A tyrosine on one of the target's strands offered a broad aromatic face to the binder, a 74-residue minibinder. The target was an HNH endonuclease family protein, or possibly one domain of it. Nothing here was made or assayed in a lab, so every structure and outcome is a prediction.

Target sequence: MVPLQQQVLRTDASGMPLEWIDYQQAVRLYHGGQVAYTCGSLLYRVRGGISARTGCRSVVEVNSIVATHGTNRALHKGYVPPLNNGTLFRRDAHMCLYCGSHFPAHDLSRDHVTPLSQQGEDSWTNVVTACKRCNNHKAGRTPEQAGMQLLAIPFRPTHAEYVYLKGRRVLADQMDFLQAHFPRSSPLRDRLRQSRGSADYGNTEQSAPSL

Starting binder: MSEEEKEREIRRIMRKQKKILKKAREAHEEEGIDEEKQERAYEAQFPLFRGQIKKVSPDLSDEEIFELFMEVLQ

Here is the predicted structure of the unmutated complex.
């Protein structure tokens, strides 16, 4: 049994990932007739009250992935996911892209590769995760000016990648489904496999989520 | 689980997957989803199917599981 806090992945009718929802939102979609199909694993059997029509207690089975009717027109060409530190740190696996060490979020900061003072933008492709020591050392300089080297090129996540980054306890089937929607060259595929340094030069164990 | 029980469960998983793909295809047709998005949707279903088959029969290769999936798609 998964905890009731486990999120459900909602997609549009095409299967394009849209958002994470809780079980109450999922039940409302079922009752509102908005579910086109479901897939993945059974997460919840949600019991309702006694139906006046049937005299029986209603039950809704909620799967890990729920496709809803409609297409999302908001995902137009040129869409850029919102930039925030939480998803930035997750994009970079909570690793400082200068020193390569991992830190808790309170020891991490947003670093502008080209500083704002030097006309850098506050954009996905100009920000990296940096520990406070490396960020303070770099100060208002570029990495080249500070004699520092970036360990990875900052990238802009696609919508599907952004949905993945917002997930908290992403189940293995939800992760596999989301990754099928990533670009083939997605840095998240490589970076996640290489977070322990094993994908480049050796085997790594699984990275399946824990519940 | 006996070999007979494994085979029965695999066929159940295949029938379930066929129903899912049928409903997805119907939704795609009703909403005018283009072929590229439809292909992506089917590709995203395979890892889910593989995971279910592996729980019943971990010894099946990815190639064997893919053949079962192609049978479902047919």
């Amino acid at each position: 049994m998964v905890p009731l806090q486990q999120q459900v992945l909602r997609t549009d009718a095409s299967g394009m990932p849209l958002e994470w929802i809780d079980y109450q939102q999922a039940v409302r979609l079922y009752h509102g007739g908005q579910v086109a199909y479901t897939c993945g694993s059974l997460l919840y059997r949600v019991r309702g009250g006694i139906s006046a029509r049937t005299g029986c207690r209603s039950v809704v089975e909620v799967n890990s992935i729920v496709a809803t009717h409609g297409t999302n027109r908001a995902l137009h060409k040129g869409y850029v996911p919102p930039l925030n530190n939480g998803t930035l740190f997750r994009r970079d696996a909570h690793m400082c892209l200068y020193c390569g060490s991992h830190f808790p979020a309170h020891d991490l900061s947003r670093d502008h590769v080209t500083p704002l003072s030097q006309q850098g933008e506050d954009s996905w492709t100009n920000v990296v995760t940096a520990c406070k020591r490396c960020n303070n050392h770099k100060a208002g300089r570029t990495p080249e000016q500070a004699g520092m080297q970036l360990l990875a090129i900052p990238f802009r996540p696609t919508h599907a990648e952004y949905v993945y980054l917002k997930g908290r306890r992403v189940l293995a089937d939800q992760m596999d489904f989301l990754q099928a929607h990533f670009p083939r060259s997605s840095p998240l595929r490589d970076r996640l496999r290489q977070s322990r340094g094993s994908a480049d030069y050796g085997n790594t164990e699984q990275s399946a989520p824990s519940l | 689980m006996s070999e007979e029980e494994k085979e029965r469960e695999i066929r159940r998983i295949m029938r379930k997957q066929k129903k899912i793909l049928k409903k997805a295809r119907e939704a795609h047709e009703e909403e005018g989803i283009d072929e590229e998005k439809q292909e992506r949707a089917y590709e995203a279903q395979f890892p889910l199917f593989r995971g279910q088959i592996k729980k019943v029969s971990p010894d099946l290769s990815d190639e064997e599981i893919f053949e079962l999936f192609m049978e479902v798609l047919q």

That tyrosine, Tyr37, lay against Ala24 and Ala27 of the binder's first helix. On the second helix, Leu48 nestled among the target's Cys39, Ile65, Asp173 and Phe177. Each step made substitutions in the working design, the best one so far.

## Step 1: Phenylalanine at 27

The A27F variant was one to drop, predicted to bind worse than the starting design. Ala27 had rested on the target's Tyr37, whereas the phenylalanine lay against Asp12, Ala13, Ser14 and Gly70. The binder shifted, and its His28 lost a hydrogen bond to the backbone of target Ala13. The ring may have been too bulky for the original seating.

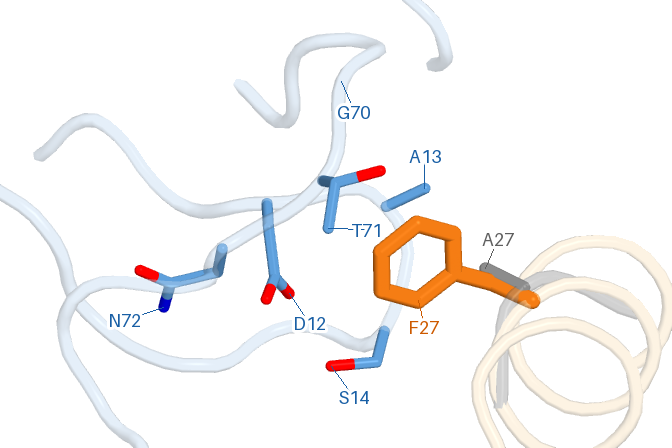
A27F near target Asp12, Ala13, Ser14 and Gly70, with the old side chain in gray, the new one in orange and target residues in blue. In every panel, a dashed line is a polar contact in that particular model; the text counts only contacts that most of the models share.

## Step 2: Threonine in the loop

Computed against the working design, I33T came out about flat for binding. Ile33, between the binder's helices, had touched the target's Ser14, while the smaller, more polar threonine found no lasting partner. The binder shifted so that its Ile20 and Lys23 met target Tyr37 in place of Ala24 and Ala27, perhaps an even trade. The isoleucine stayed.

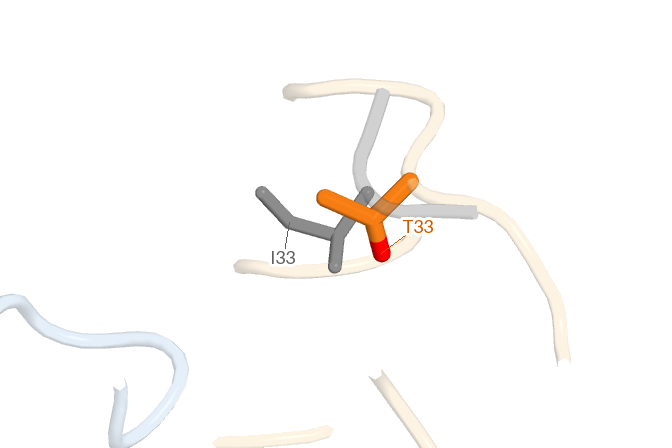
I33T, with the old binder laid onto the new pose and no target residue close enough to draw.

## Step 3: Phenylalanine at 23

K23F was a predicted loss for binding and was discarded. Lys23, on the first helix, had only grazed the target's Ala36 and Tyr37, and phenylalanine did the same. Being near a tyrosine did not produce ring stacking, but the contacts left the loss itself unexplained.

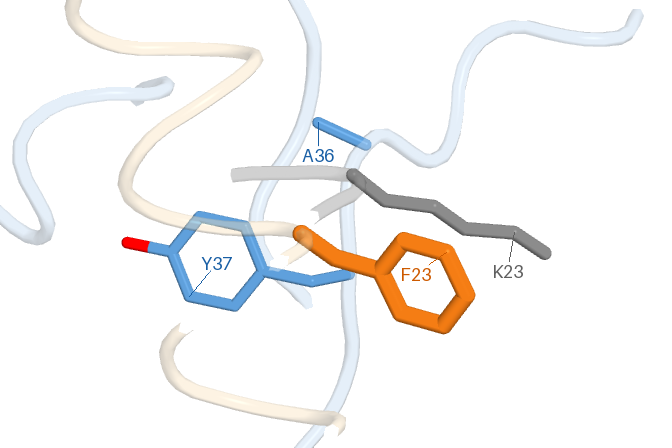
K23F beside target Ala36 and Tyr37.

## Step 4: Tryptophan at 40

Modelled binding after R40W was weaker. Arg40, on the second helix, had leaned on the target's His181. Tryptophan kept that contact and added Met16, while binder Glu31 picked up target Ala13. The extra contact did not account for the decline, though a rigid, greasy ring may suit this spot less than a flexible, charged chain. Arginine remained.

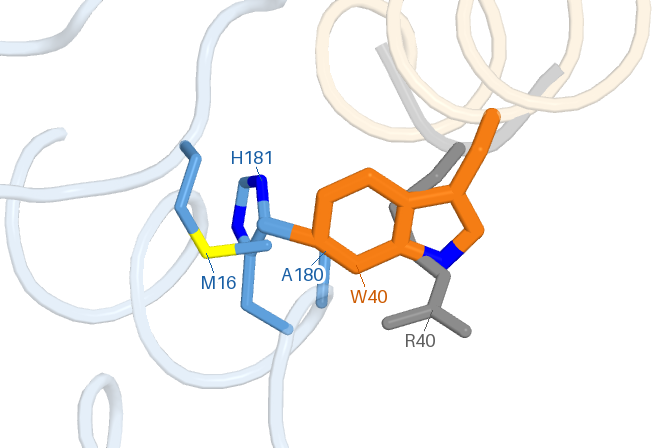
R40W with target Met16, Ala180 and His181.

## Step 5: Valine at 24

With A24V, one would expect a tighter hold on the target than the working design had. Like alanine, valine sat on the target's Tyr37, but its two extra carbons probably covered more of the ring, a natural partner for a hydrocarbon side chain.

Nearby, binder His28 gained a hydrogen bond to the backbone of target Ser14. Binder Glu31 gave up His69 and touched Ala13, and Ile20 slipped off Cys39. This became the working design.

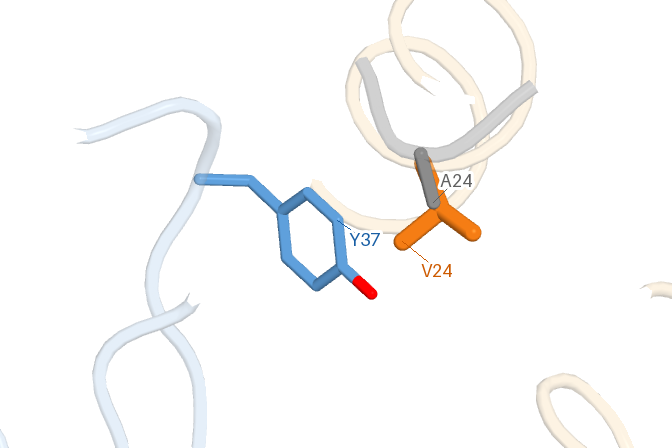
A24V against target Tyr37.

## Step 6: Lysine at 40

Introducing R40K left predicted binding about steady. Lysine lay on the target's His181 as arginine had, and added a hydrogen bond to the backbone of Ala180. The two long, positive side chains seemed interchangeable here, and the extra bond brought no clear benefit, so Arg40 stayed.

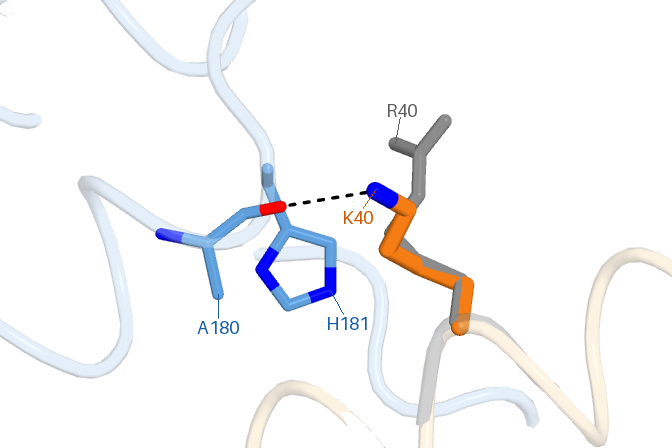
R40K with target Ala180 and His181.

## Step 7: Arginine at 51

The G51R variant showed no real gain or loss in computed binding. Gly51, on the second helix, had no consistent contact with the target. Arginine reached Ala172 and Asp173 and formed a salt bridge with Asp176. The charges matched, but pairing them means giving up water and side-chain freedom, which may have cancelled the reward. The substitution was set aside.

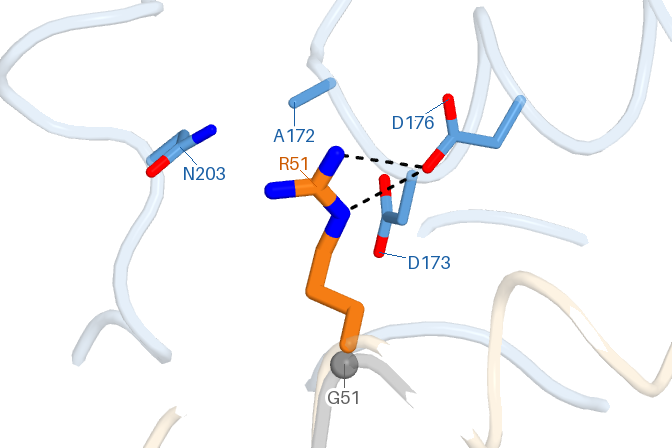
G51R with target Ala172, Asp173 and Asp176.

## Step 8: Positions 31, 43, 44 and 45

Set against the working design, E31L, E43Y, A44E and Q45N together were strongly negative for predicted binding. The binder took a different pose altogether. Its Glu31 had been hydrogen-bonded to the backbone of target Gly70, but Leu31 turned up by Asp92, Met95 and Arg191.

On the second helix, position 43 lost its faint touch on the target's Ala180, position 44 left Phe177, and position 45 traded Cys39 for Gln149. Putting a charge where alanine had met an aromatic ring was a plausible culprit, though the four effects could not be separated. None was kept.

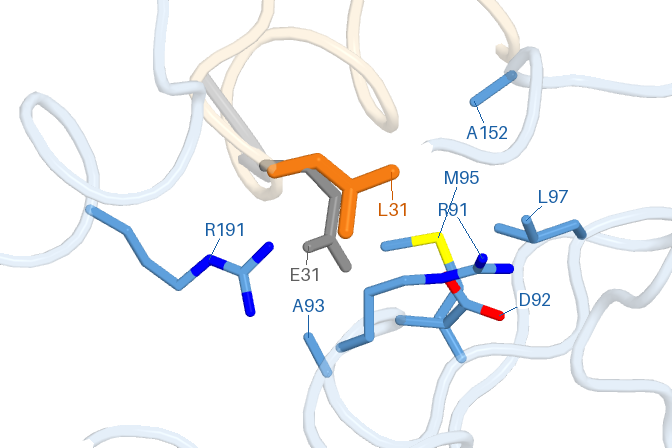
E31L near target Asp92, Met95 and Arg191, with the old binder laid onto the new pose.

## Step 9: Positions 24, 28, 31 and 48

The combination of V24R, H28E, E31D and L48Y was a large predicted loss for binding. On the first helix, Arg24 made hydrogen bonds to the target's Ser14 and Tyr37, and Asp31 to His69 and Gly70, but Glu28 lacked the histidine's bonds to the Ala13 and Ser14 backbone.

Leu48 had fitted against the target's Cys39, Gly40, Ile65, Asp173 and Phe177. Tyrosine kept only Phe177, lying instead toward Asp176 and Ala180. The pose shifted, and binder Arg40, Ala44 and Gln45 lost their partners. The larger ring may have unseated the second helix, although it was never tested alone. The set was rejected.

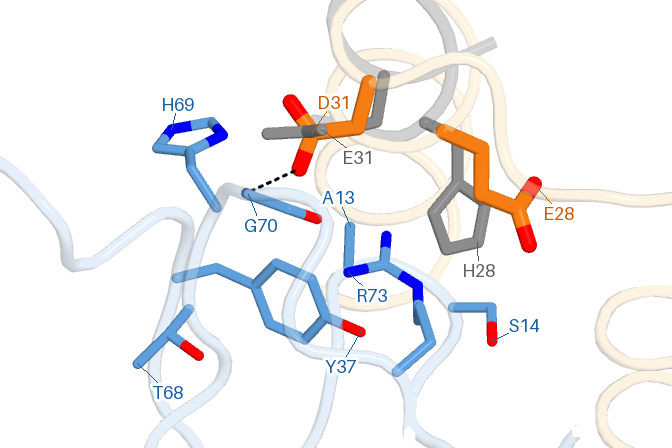
E31D and H28E with target Ala13, Ser14, His69 and Gly70.

## Step 10: Glycine at 41

Computed binding after A41G was essentially the same. Both residues merely brushed the target's Ser14 from the second helix, so the methyl group apparently contributed little. Binder His28 lost its hydrogen bond to target Ala13 without evident cost. Alanine, generally the better helix former, stayed.

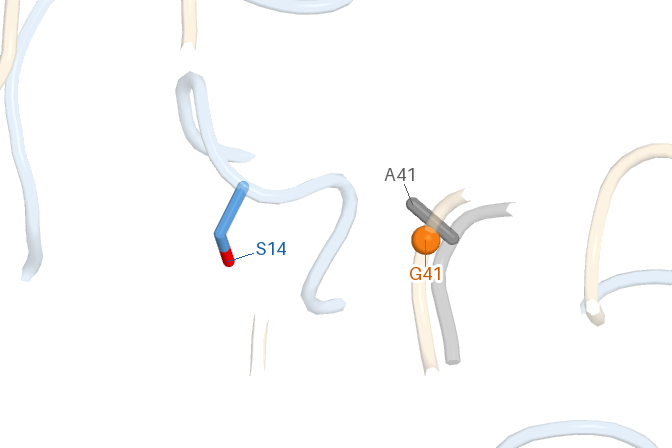
A41G near target Ser14.

## Step 11: Positions 20, 31, 33 and 40

A variant carrying I20M, E31V, I33L and R40Q would be expected to bind more weakly than the working design. Met20 reached the target's Cys39 more fully than isoleucine had, and Leu33 preserved the contact with Ser14. Val31 touched Ala13, Gly70 and Thr71 but could not replace the glutamate's hydrogen bond.

Gln40 let go of target His181, and binder His28 lost its bonds to both Ala13 and Ser14. Modest hydrophobic gains probably failed to cover these losses, and the variant was dropped.

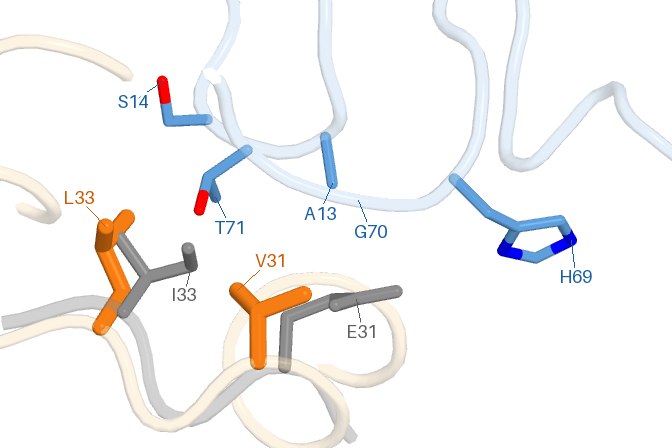
E31V and I33L with target Ala13, Ser14, Gly70 and Thr71.

## Step 12: Leucine at 24

Bringing in V24L held modelled binding roughly level. Leucine rested on the target's Tyr37 as valine had, and binder Ile20 regained Cys39. The ring seemed content with either branched side chain, with no reward for size beyond valine, which was retained.

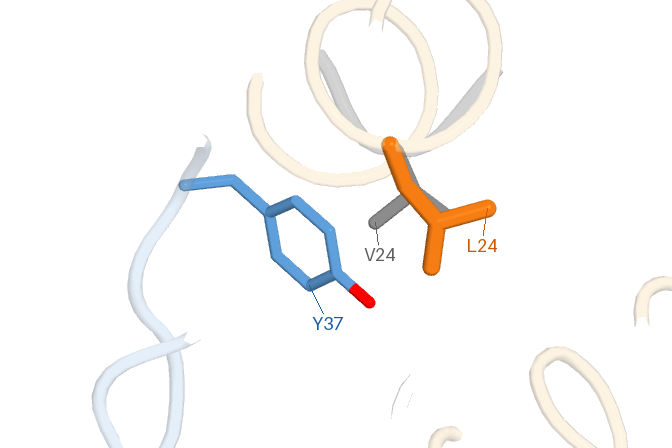
V24L against target Tyr37.

## Step 13: Positions 20, 24, 27 and 47

The I20E, V24M, A27E and P47K variant was another to drop, predicted to bind worse. Met24 stayed on the target's Tyr37, Glu20 hydrogen-bonded to the backbone of Thr38, and Glu27 bonded to His69 while crowding in beside Tyr37.

Lys47 touched target Asp176 as proline had, but also came near the positive Arg189. So did binder Arg40, which left His181. Repulsion there, or the cost of shielding two glutamates from water, could have outweighed the new bonds.

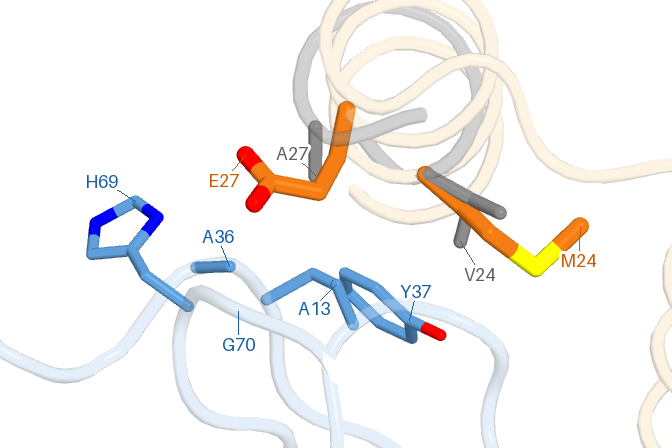
A27E and V24M with target Ala13, Ala36, Tyr37 and His69.

## Step 14: Arginine at 31

Compared with the working design, E31R was computed to be about flat for binding. Like glutamate, arginine bonded to the backbone of target Gly70, and it added a salt bridge with Asp12. The binder shifted, gaining contacts through Ile20 and Lys23 while losing others through Ala27, His28 and Ile33. This position evidently tolerated either charge, and Glu31 stayed.

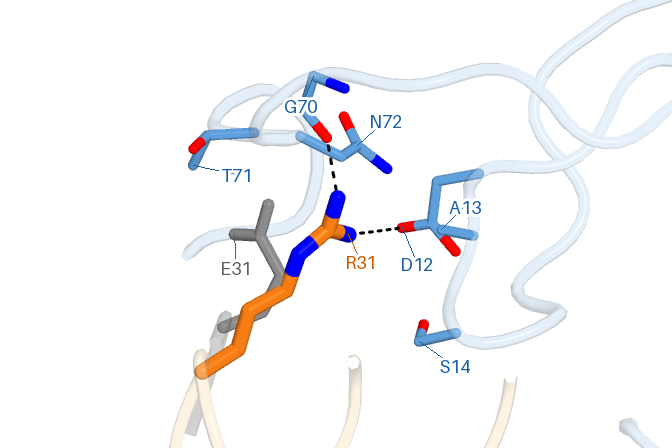
E31R with target Asp12 and Gly70, with the old binder laid onto the new pose.

## Step 15: Positions 27, 37, 44 and 47

Together, A27H, K37Y, A44R and P47K were a heavy predicted loss for binding. The original residues had touched the target's Tyr37, Ser14, Phe177 and Asp176, respectively. The variant could not be placed reliably, so it had no trustworthy contacts to compare. Enlarging both closely seated alanines may have left too little room, but that remained a guess. All four were discarded.

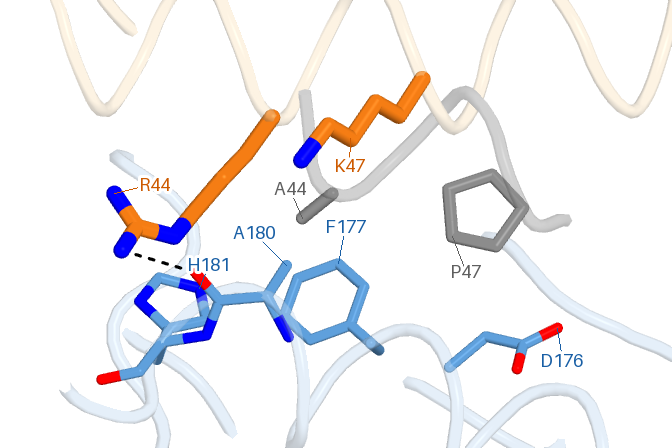
A44R and P47K with target Asp176, Phe177, Ala180 and His181.

## Step 16: Positions 2, 37, 47 and 51

Predicted binding after S2T, K37D, P47Q and G51R was stronger. Position 2 stayed clear of the target. Binder Lys37 had touched target Ser14, whereas Asp37 hydrogen-bonded to His76, a good partner for a carboxylate. Gln47 kept proline's contact with Asp176 and may have allowed a more regular helix. Arg51 again formed its salt bridge with Asp176.

On the first helix, Ile20 and Lys23 moved onto target Tyr37 as Ala27 left it, and Lys23 bonded to the backbone of Ala36. Since G51R alone had been neutral, the gain seemed to need at least one of the other substitutions. All four entered the working design.

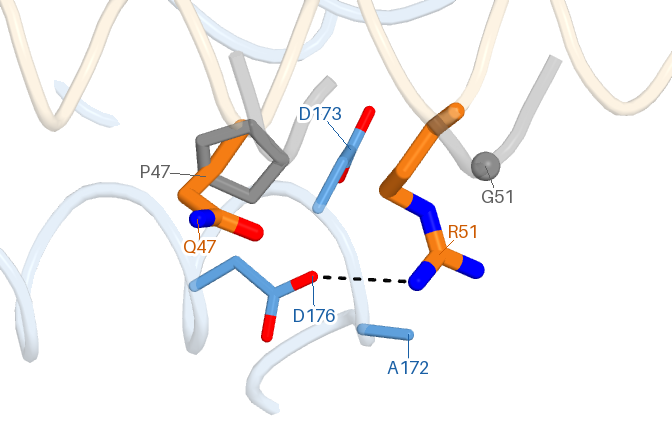
G51R and P47Q with target Ala172, Asp173 and Asp176.

## Step 17: Positions 24, 29, 31 and 37

With V24I, E29R, E31M and D37Q, one would expect about as tight a hold as the working design had. Ile24 remained on the target's Tyr37, and position 29 made no lasting contact before or after. Met31 touched Ser14, where glutamate had met Thr71 and Arg73. Gln37 exchanged the aspartate's hydrogen bond to His76 for one to His181. These trades may have balanced, and none was adopted.

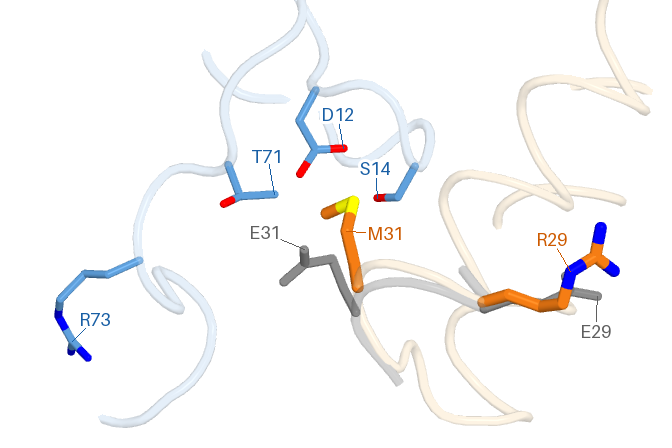
E31M and E29R with target Asp12, Ser14, Thr71 and Arg73.

## What this target wants

The best design came from step 16 and carried S2T, A24V, K37D, P47Q and G51R. It was predicted to bind far better than the start, with a confidently modelled interface.

Final binder: MTEEEKEREIRRIMRKQKKILKKVREAHEEEGIDEEDQERAYEAQFQLFRRQIKKVSPDLSDEEIFELFMEVLQ

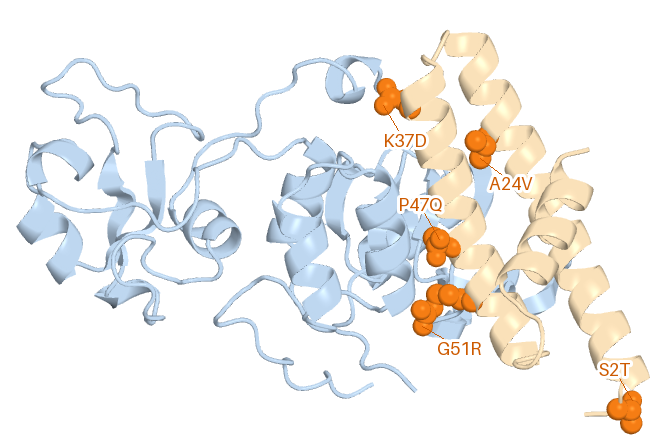
The final complex, with the target in pale blue, the binder in pale orange and side chains that differ from the start as orange spheres.

On the first helix, the predictions favored a branched hydrophobic residue at 24 against the target's Tyr37, flanked by binder Ile20 and Lys23. Valine there was the only substitution to help on its own, and leucine did about as well. They also favored a small residue at 27, with His28 bonding to the target backbone at Ser14. Positions 31, 33 and 41 were more forgiving.

On the second helix, the best models kept Leu48 among the target's Cys39, Ile65 and Phe177, and Ala44 against Phe177, although both were only ever changed in groups. Arginine or lysine suited position 40, beside target His181. Binder Asp37 at target His76, with Gln47 and Arg51 at Asp176, was favored as part of a set.

The predictions argued against large aromatic residues at 23, 27 and 40 and, less certainly, against bulk or charge at 44, tyrosine at 48 and lysine at 47 near target Arg189. A new hydrogen bond or salt bridge was not enough by itself to improve computed binding.